The target is a GNAT-family acetyltransferase domain protein from Bacillales: MVQITNKLDNLNWNELESVFLSAGWKKHKKDLLIRVFLASSFVAIAYEEGKIVGCGRVLSDGEMYACVYDVVIHSEYQGKGIGKAIMSNILSELKDIPFVHLTATTGNELFYTKLGLKKHNTAMARSLNPEYTNEYLSNF

The starting binder is a nanobody of 113 residues: QVQLQESGGGLVQAGGSLRLSCAASGNTSGINAMGWYRQAPGKEREFVAAINRDGSTGYADSVKGRFTISRDNAKNTVYLQMNSLKPEDTAVYYCASRPVNYWGQGTQVTVSS

A model of the two together, with the target as the first chain:
Amino acid sequence: MVQITNKLDNLNWNELESVFLSAGWKKHKKDLLIRVFLASSFVAIAYEEGKIVGCGRVLSDGEMYACVYDVVIHSEYQGKGIGKAIMSNILSELKDIPFVHLTATTGNELFYTKLGLKKHNTAMARSLNPEYTNEYLSNF
Amino acid sequence: QVQLQESGGGLVQAGGSLRLSCAASGNTSGINAMGWYRQAPGKEREFVAAINRDGSTGYADSVKGRFTISRDNAKNTVYLQMNSLKPEDTAVYYCASRPVNYWGQGTQVTVSS
């Protein structure tokens, strides 16, 4: 049974790094994860039998806007509803924020629409990562 | 504006201890995490430790078990207790905040063998 916590107390950062690595995120090194998760407005950490199996993190002003980042599920635990549990927890924590957005990876858009999110028709992004730009961004 | 001021650096023998302080002044409402970074001559600045408002912490592997980060919210001050110091810990130590990026001026720590 998956358990979601919004606390970072005594978090095993090596296990968190392995979640990102398992899903193909090879640049999410432990020290970077420490910095970005501790800087986040809040986080969601999913545990199964004492192991970290997924996560998400949120940047928000607590009033008008929030952005969800790093919704990642360990590859061996995908397809078990853990991503829905993480996002449901996050959206519940953000229930009073009028605007919540994120960007989906290719092929995962339907997952988010089933959670009630819609495409943003005028979203704009700049990325310094050429691979990200090639996959997700286009000119008008 | 936020100003970060480090103190507590100095010269210490290997195996010794130092305690660094970082006092934040000004409007700190945009700061959730504060941390320590260090830069040795000729090297890139590297992460040392960080702590958020809730007291959750994280450490670089090179210092875990020897350094302890803590905070005093009433004083807007973050501390780095450095024990079992090694010559390779010699560096300028910088305090920094996140998500709004403020940096202090740095304090020198020198560990003699």

The site centers on a helical stretch of the target bearing Lys30, Asp31, Ile34, Arg35, Leu38 and Ala39. Target Leu8, Asp9, Asn10 and Trp13 form one adjoining patch, and Ser40, Ser41 and Ser60 another. Numbering is sequential along each chain and follows no antibody scheme.

At the start, the binder's framework meets the helix: Tyr37 lies against target Arg35, Phe47 covers target Asp31, Ile34 and Arg35, and Asp61 forms a salt bridge with target Lys30. CDR1 and CDR2 supply the other main contacts. All structures and outcomes here are computed rather than measured, with each effect read from how predicted interfaces score against one another. Every design is made from, and compared with, the best one so far, called the reference.

The first design changes Ser56 to Ala in CDR2, and predicted binding is improved. Serine touches target Leu8 and hydrogen bonds to target Asp9, while alanine keeps only the Leu8 contact. A small nonpolar group beside leucine may be worth more than a hydrogen bond that must compete with water. Ala56 is carried forward.

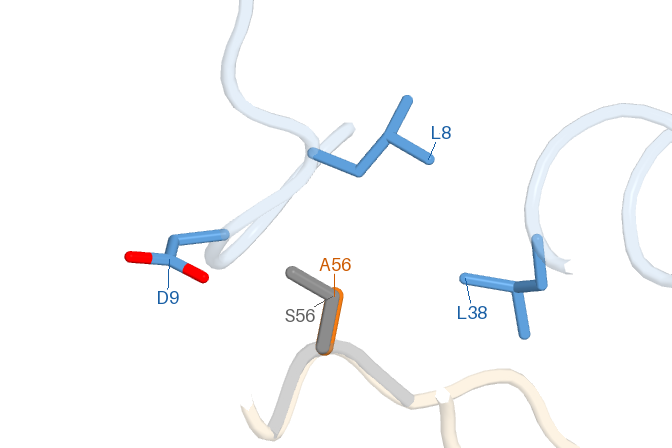
Ser56 to Ala, with the old side chain in gray, the new one in orange, and target Leu8, Asp9 and Leu38 in blue. Each close-up shows one of several predicted models, with close polar atoms joined by dashes; a bond that most other predictions lack is treated as absent in the text.

Ala33 to Pro in CDR1, together with Gly58 to Met in CDR2, is strongly disfavored by the calculation. In the reference, Ala33 rests on target Leu38 and Ala39, and Gly58 grazes target Trp13, Ile34 and Leu38. The variant cannot be placed reliably, so its contacts are unknown. Proline may strain the loop, or methionine may lack room.

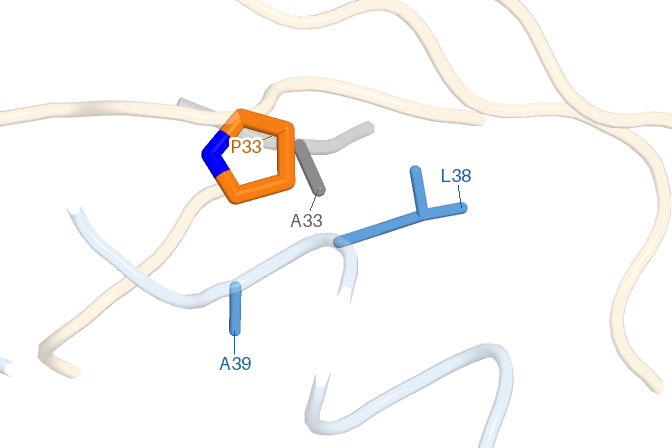
Ala33 to Pro, beside target Leu38 and Ala39.

With Ala33 to Ile and, in CDR2, Asp54 to His, the nanobody is expected to be a much weaker binder. No dependable binding geometry emerges. Asp54 only skims target Asp9 in the reference, so crowding of target Leu38 and Ala39 by the branched isoleucine is a plausible cause, although the mutations are not separated.

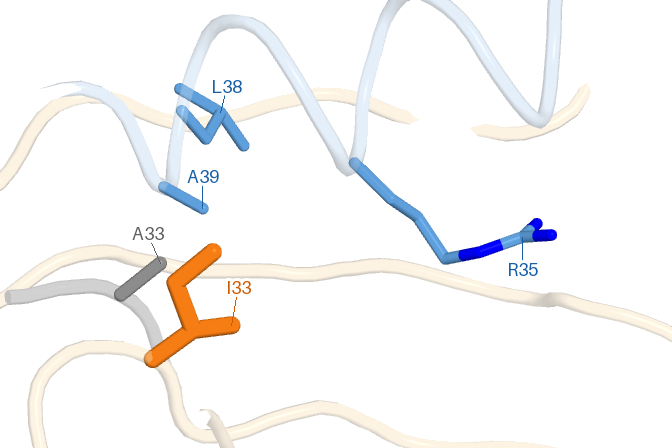
Ala33 to Ile, with target Arg35, Leu38 and Ala39.

The next design combines Ala50 to Tyr, Asn52 to Leu and Gly58 to Met, all in CDR2, and is far inferior by the score. All three original residues border target Leu38, with Asn52 making the firmest contact. Surrounding a leucine with hydrophobic groups sounds attractive, but the complex becomes uncertain, perhaps because the added volume does not fit.

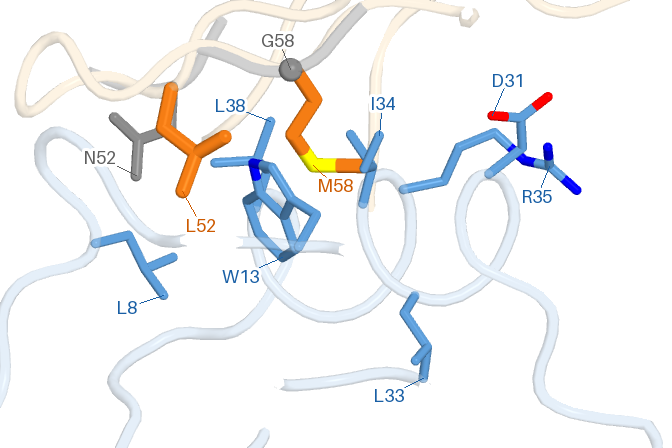
Asn52 to Leu and Gly58 to Met, overlaid on the reference pose near target Trp13, Ile34 and Leu38.

Changing Ala56 to Leu, Thr57 to Met and Gly58 to Val greatly reduces predicted binding. This run of CDR2 normally touches target Leu8 and makes a backbone hydrogen bond from Thr57 to target Trp13. Three larger side chains could prevent that close approach, though the model offers no trustworthy arrangement to inspect.

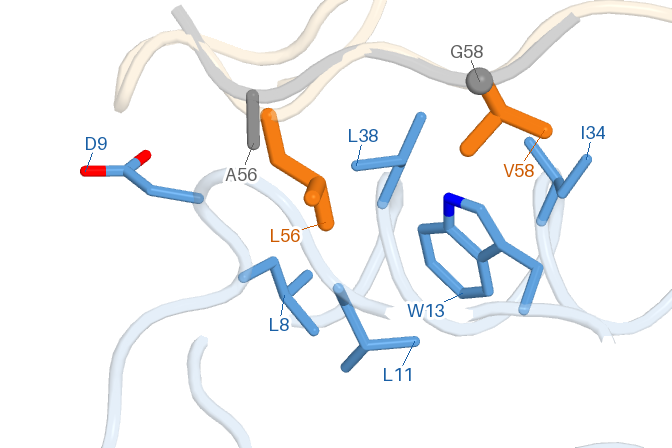
Ala56 to Leu and Gly58 to Val, overlaid on the reference pose near target Leu8, Trp13, Ile34 and Leu38.

Ala50 to Met and Thr57 to Met, joined by Pro99 to Ile in CDR3, are heavily disfavored. Met50 does gain contact with target Arg35 and Leu38. However, Met57 loses the backbone bond to target Trp13, Ile99 loses proline's faint contact with target Ala39, and binder Ala33 comes off target Leu38. Filling one space appears to cost contacts elsewhere.

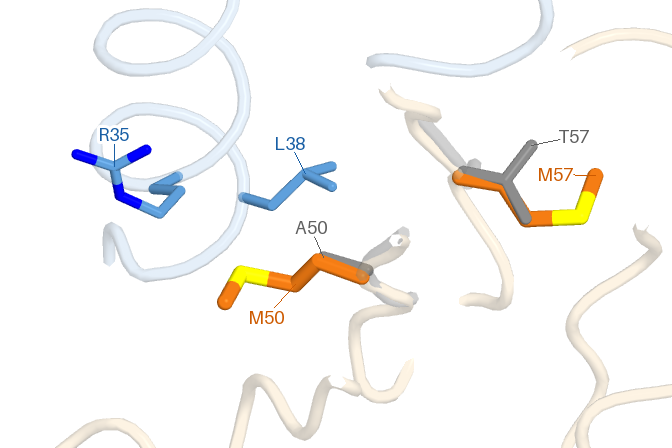
Ala50 to Met and Thr57 to Met, with target Arg35 and Leu38.

A design with Ile51 to Lys, Asn52 to Thr and Gly58 to Ala is also far inferior by the score. The replaced CDR2 residues all lie by target Leu38, and the variant has no well-defined position on the target. The new charge, the branched threonine or even one methyl group at position 58 could be responsible.

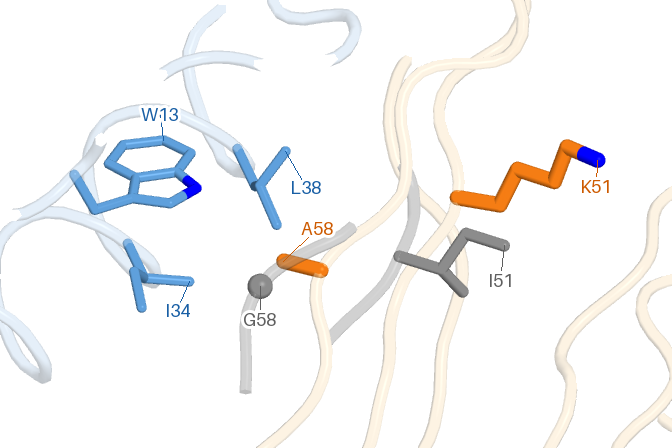
Gly58 to Ala and Ile51 to Lys, near target Trp13, Ile34 and Leu38.

For Ala56 to Gly with Pro99 to Ser, predicted binding is sharply reduced. Gly56 gives up target Leu8 and only brushes target Asp9 and Leu38, while Ser99 finds no lasting partner. Binder Arg98 also ends up near target Arg35, bringing two positive charges together. Lost nonpolar contact, looser loops and repulsion may all contribute.

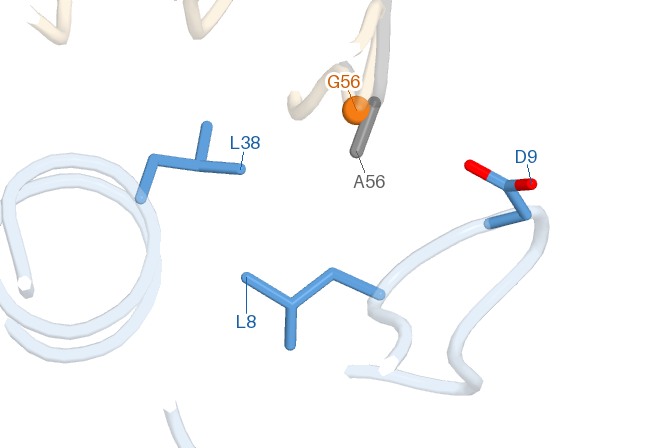
Ala56 to Gly, with target Leu8, Asp9 and Leu38.

Mutating the same positions, Ala56 to Leu and Pro99 to Tyr, gives what is expected to be a much weaker binder. Larger groups replace compact ones beside target Leu8 and Ala39, respectively. They may be too bulky, but the predicted complex is too uncertain to show a cause.

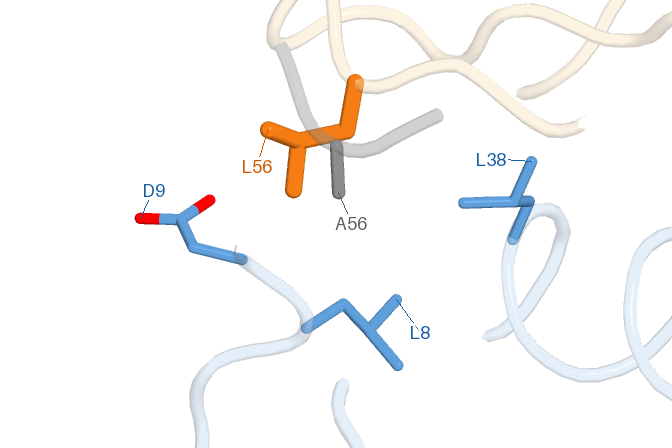
Ala56 to Leu, with target Leu8, Asp9 and Leu38.

Asn52 to Asp with Ala56 to Asp is strongly disfavored by the calculation. The aspartates retain the contacts with target Leu38 and Leu8, and Asp56 adds a hydrogen bond to the backbone of target Asp9. Elsewhere, binder Thr57 loses its bond to target Trp13, and binder Asn32 trades its bonds to the backbone of target Leu38 and Ser40 for one to Ala39. Added negative charge near target Asp9 may be shifting the interface.

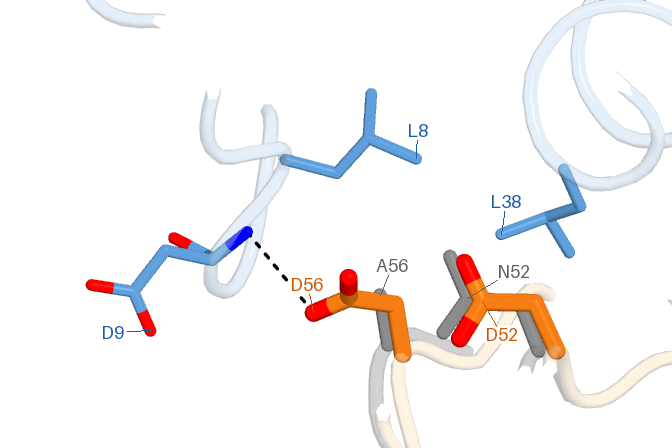
Ala56 to Asp and Asn52 to Asp, beside target Leu8, Asp9 and Leu38.

Asn32 to Arg and Ala33 to Ser in CDR1, with Asn101 to Pro in CDR3, make a design that is superior by the score. Arg32 gives up asparagine's hydrogen bonds, lies along target Ala39 and Ser41, and bonds to target Ser41 and the backbone of Ser60. Ser33 keeps target Leu38 but not Ala39. Position 101 has no stable contact before or after. Arginine's reach may help, as may stiffening of CDR3 by proline, but the gain belongs to the set, and all three enter the reference.

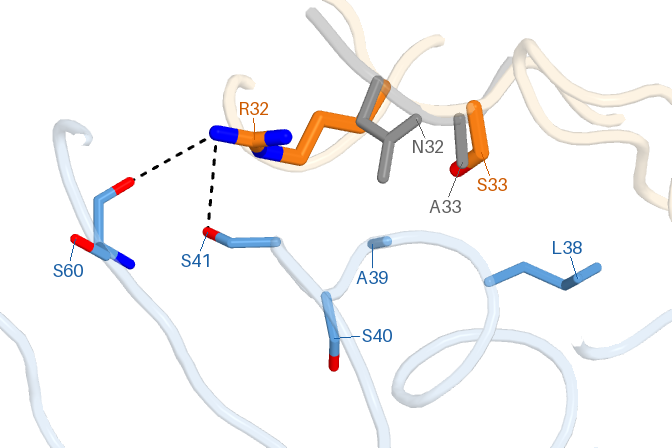
Asn32 to Arg and Ala33 to Ser, with target Leu38, Ala39, Ser40, Ser41 and Ser60.

When Arg32 to Lys, Ser33 to Phe and Ala56 to Lys are combined, predicted binding is greatly reduced. The model no longer settles on a binding mode. An aromatic ring may crowd target Leu38, and a long charged side chain may suit target Leu8 poorly.

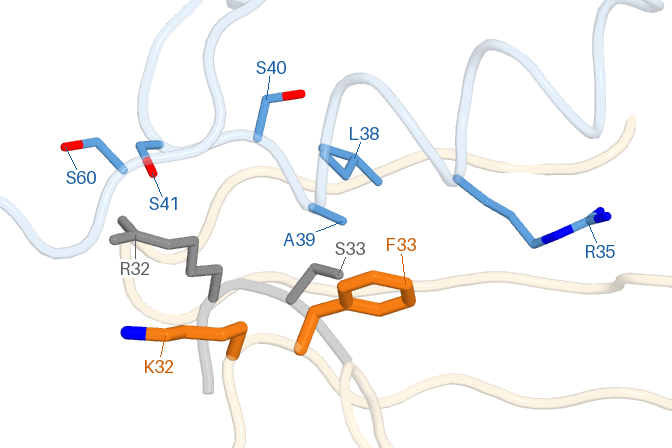
Arg32 to Lys and Ser33 to Phe, near target Arg35, Leu38, Ala39 and Ser41.

Arg32 to Lys alone leaves predicted binding essentially unchanged. Lysine still touches target Ala39 but lacks the hydrogen bonds to target Ser41 and Ser60, which suggests that those bonds add little. It also points to Phe33, Lys56 or both as the likely trouble in the previous design. The reference keeps Arg32.

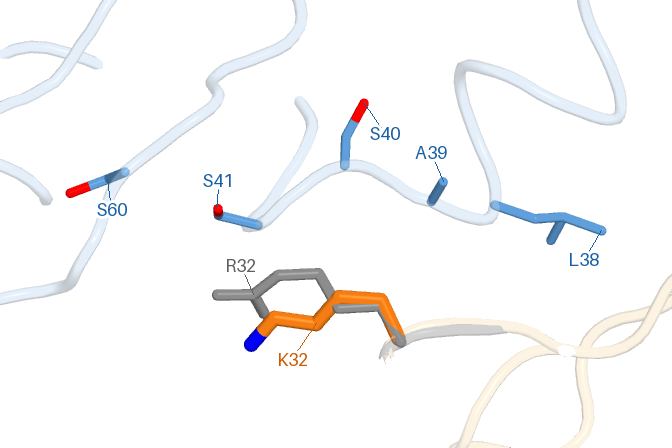
Arg32 to Lys, with target Ala39, Ser41 and Ser60.

Thr57 to Tyr in CDR2, paired with Arg98 to Leu in CDR3, is favored by the calculation. Tyr57 preserves the backbone hydrogen bond to target Trp13. Whereas Arg98 scarcely reaches target Ala39, Leu98 sits against both target Arg35 and Ala39. Leucine plausibly removes charge repulsion and adds nonpolar contact, since arginine offers a hydrocarbon stem as well as a charged tip. Neither mutation is tested alone, and both are carried forward.

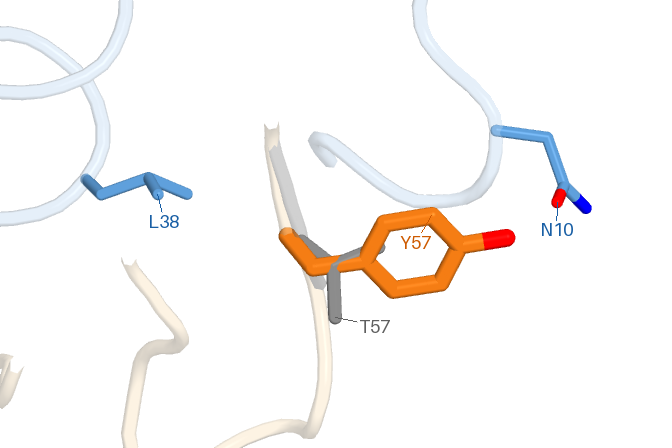
Thr57 to Tyr, with target Asn10 and Leu38.

Asn52 to Thr, by itself, is inferior to this new reference by the score. Both side chains lie against target Leu38, so the contacts do not explain the difference. Threonine's branching close to the backbone may fit the loop less well.

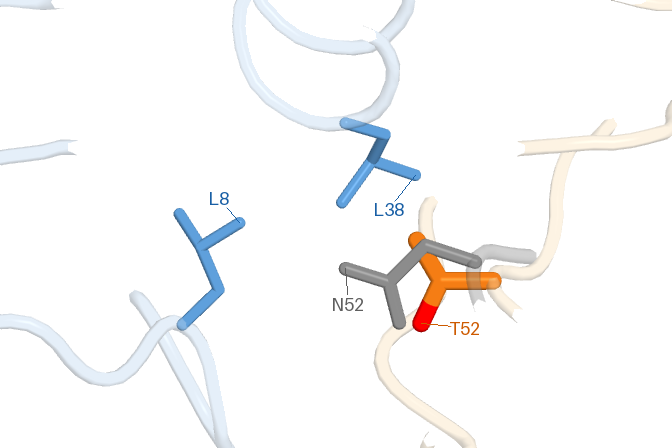
Asn52 to Thr, near target Leu8 and Leu38.

With Ala56 to Ser, predicted binding is reduced. The hydrogen bond to target Asp9 returns and the contact with target Leu8 remains. This mirrors the first design in a different background: an extra hydrogen bond need not repay the cost of taking a hydroxyl group out of water.

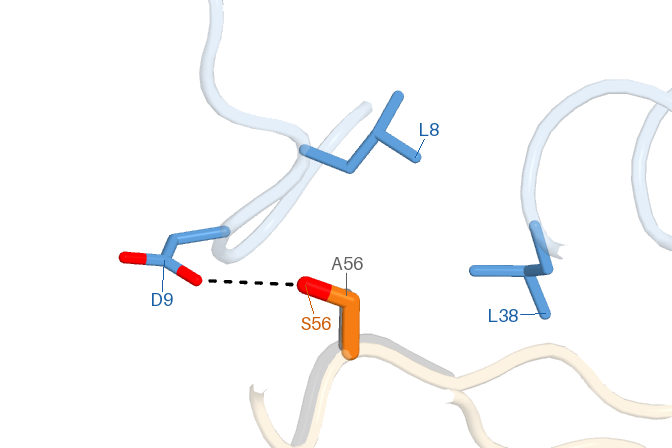
Ala56 to Ser, with target Leu8, Asp9 and Leu38.

The design carrying Arg32 to Asn and Ala56 to Ser is expected to be a weaker binder. In the current reference, Arg32 touches target Ala39 and Ser41 without its earlier hydrogen bonds. Asn32 instead bonds to the backbone of target Leu38 and Ser40, and Ser56 bonds to target Asp9. Because Ser56 is disfavored on its own, the effect of Asn32 remains unresolved.

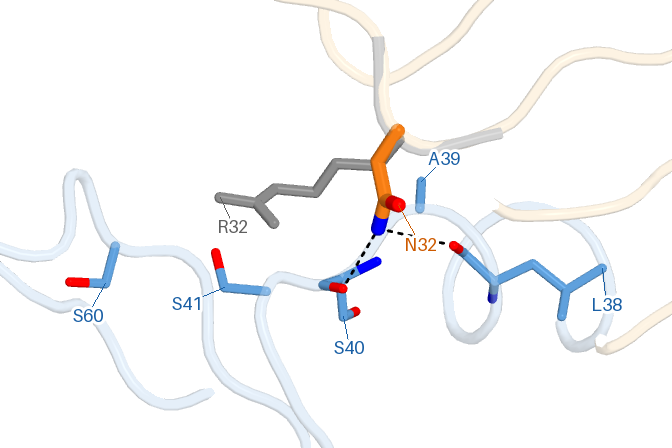
Arg32 to Asn, beside target Leu38, Ala39, Ser40 and Ser41.

Ile51 to Phe with Asp54 to Glu is disfavored by the calculation. Before and after, these CDR2 positions make only glancing contact with target Leu38 and Asp9, respectively. The larger side chains gain no new partner, and the contacts leave the loss unexplained.

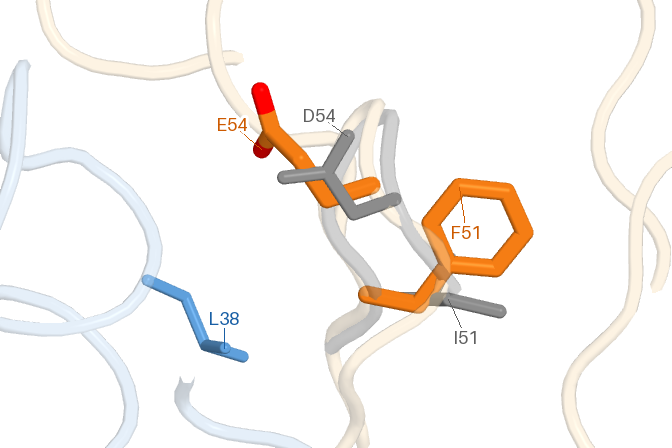
Ile51 to Phe and Asp54 to Glu, with target Leu38.

The best design overall, far superior to the start by the score, carries Asn32 to Arg, Ala33 to Ser, Ser56 to Ala, Thr57 to Tyr, Arg98 to Leu and Asn101 to Pro. Its interface is predicted with confidence, and its sequence is: QVQLQESGGGLVQAGGSLRLSCAASGNTSGIRSMGWYRQAPGKEREFVAAINRDGAYGYADSVKGRFTISRDNAKNTVYLQMNSLKPEDTAVYYCASLPVPYWGQGTQVTVSS

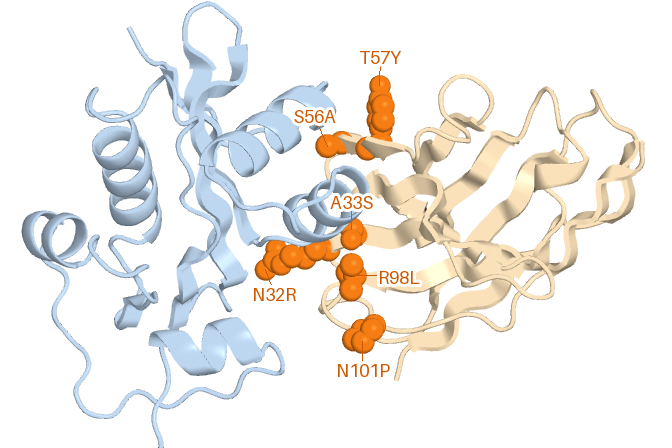
The final complex, with the target in pale blue, the binder in pale orange, and side chains that differ from the start as orange spheres.

The predictions favor a binder that fits closely around the target helix. Framework Tyr37, Phe47 and Asp61, never varied here, provide aromatic contact around target Arg35 and a countercharge for target Lys30. Among the loops, the favored pattern is a long Arg or Lys at position 32 against target Ala39, a small residue at 33 and Asn at 52 against target Leu38, and Ala at 56 against target Leu8. Tyr57, with its backbone bond to target Trp13 intact, is favored together with a nonpolar Leu98 against target Arg35 and Ala39.

The predictions disfavor Ser at binder position 56 and Thr at 52, each tested alone. Combined mutations suggest, less directly, keeping the binder's Gly58 and Pro99, avoiding bulk at 33, 50 and 56, and avoiding added negative charge near target Asp9 or positive charge near target Arg35. At this site, a close fit appears to count for more in the calculation than extra hydrogen bonds.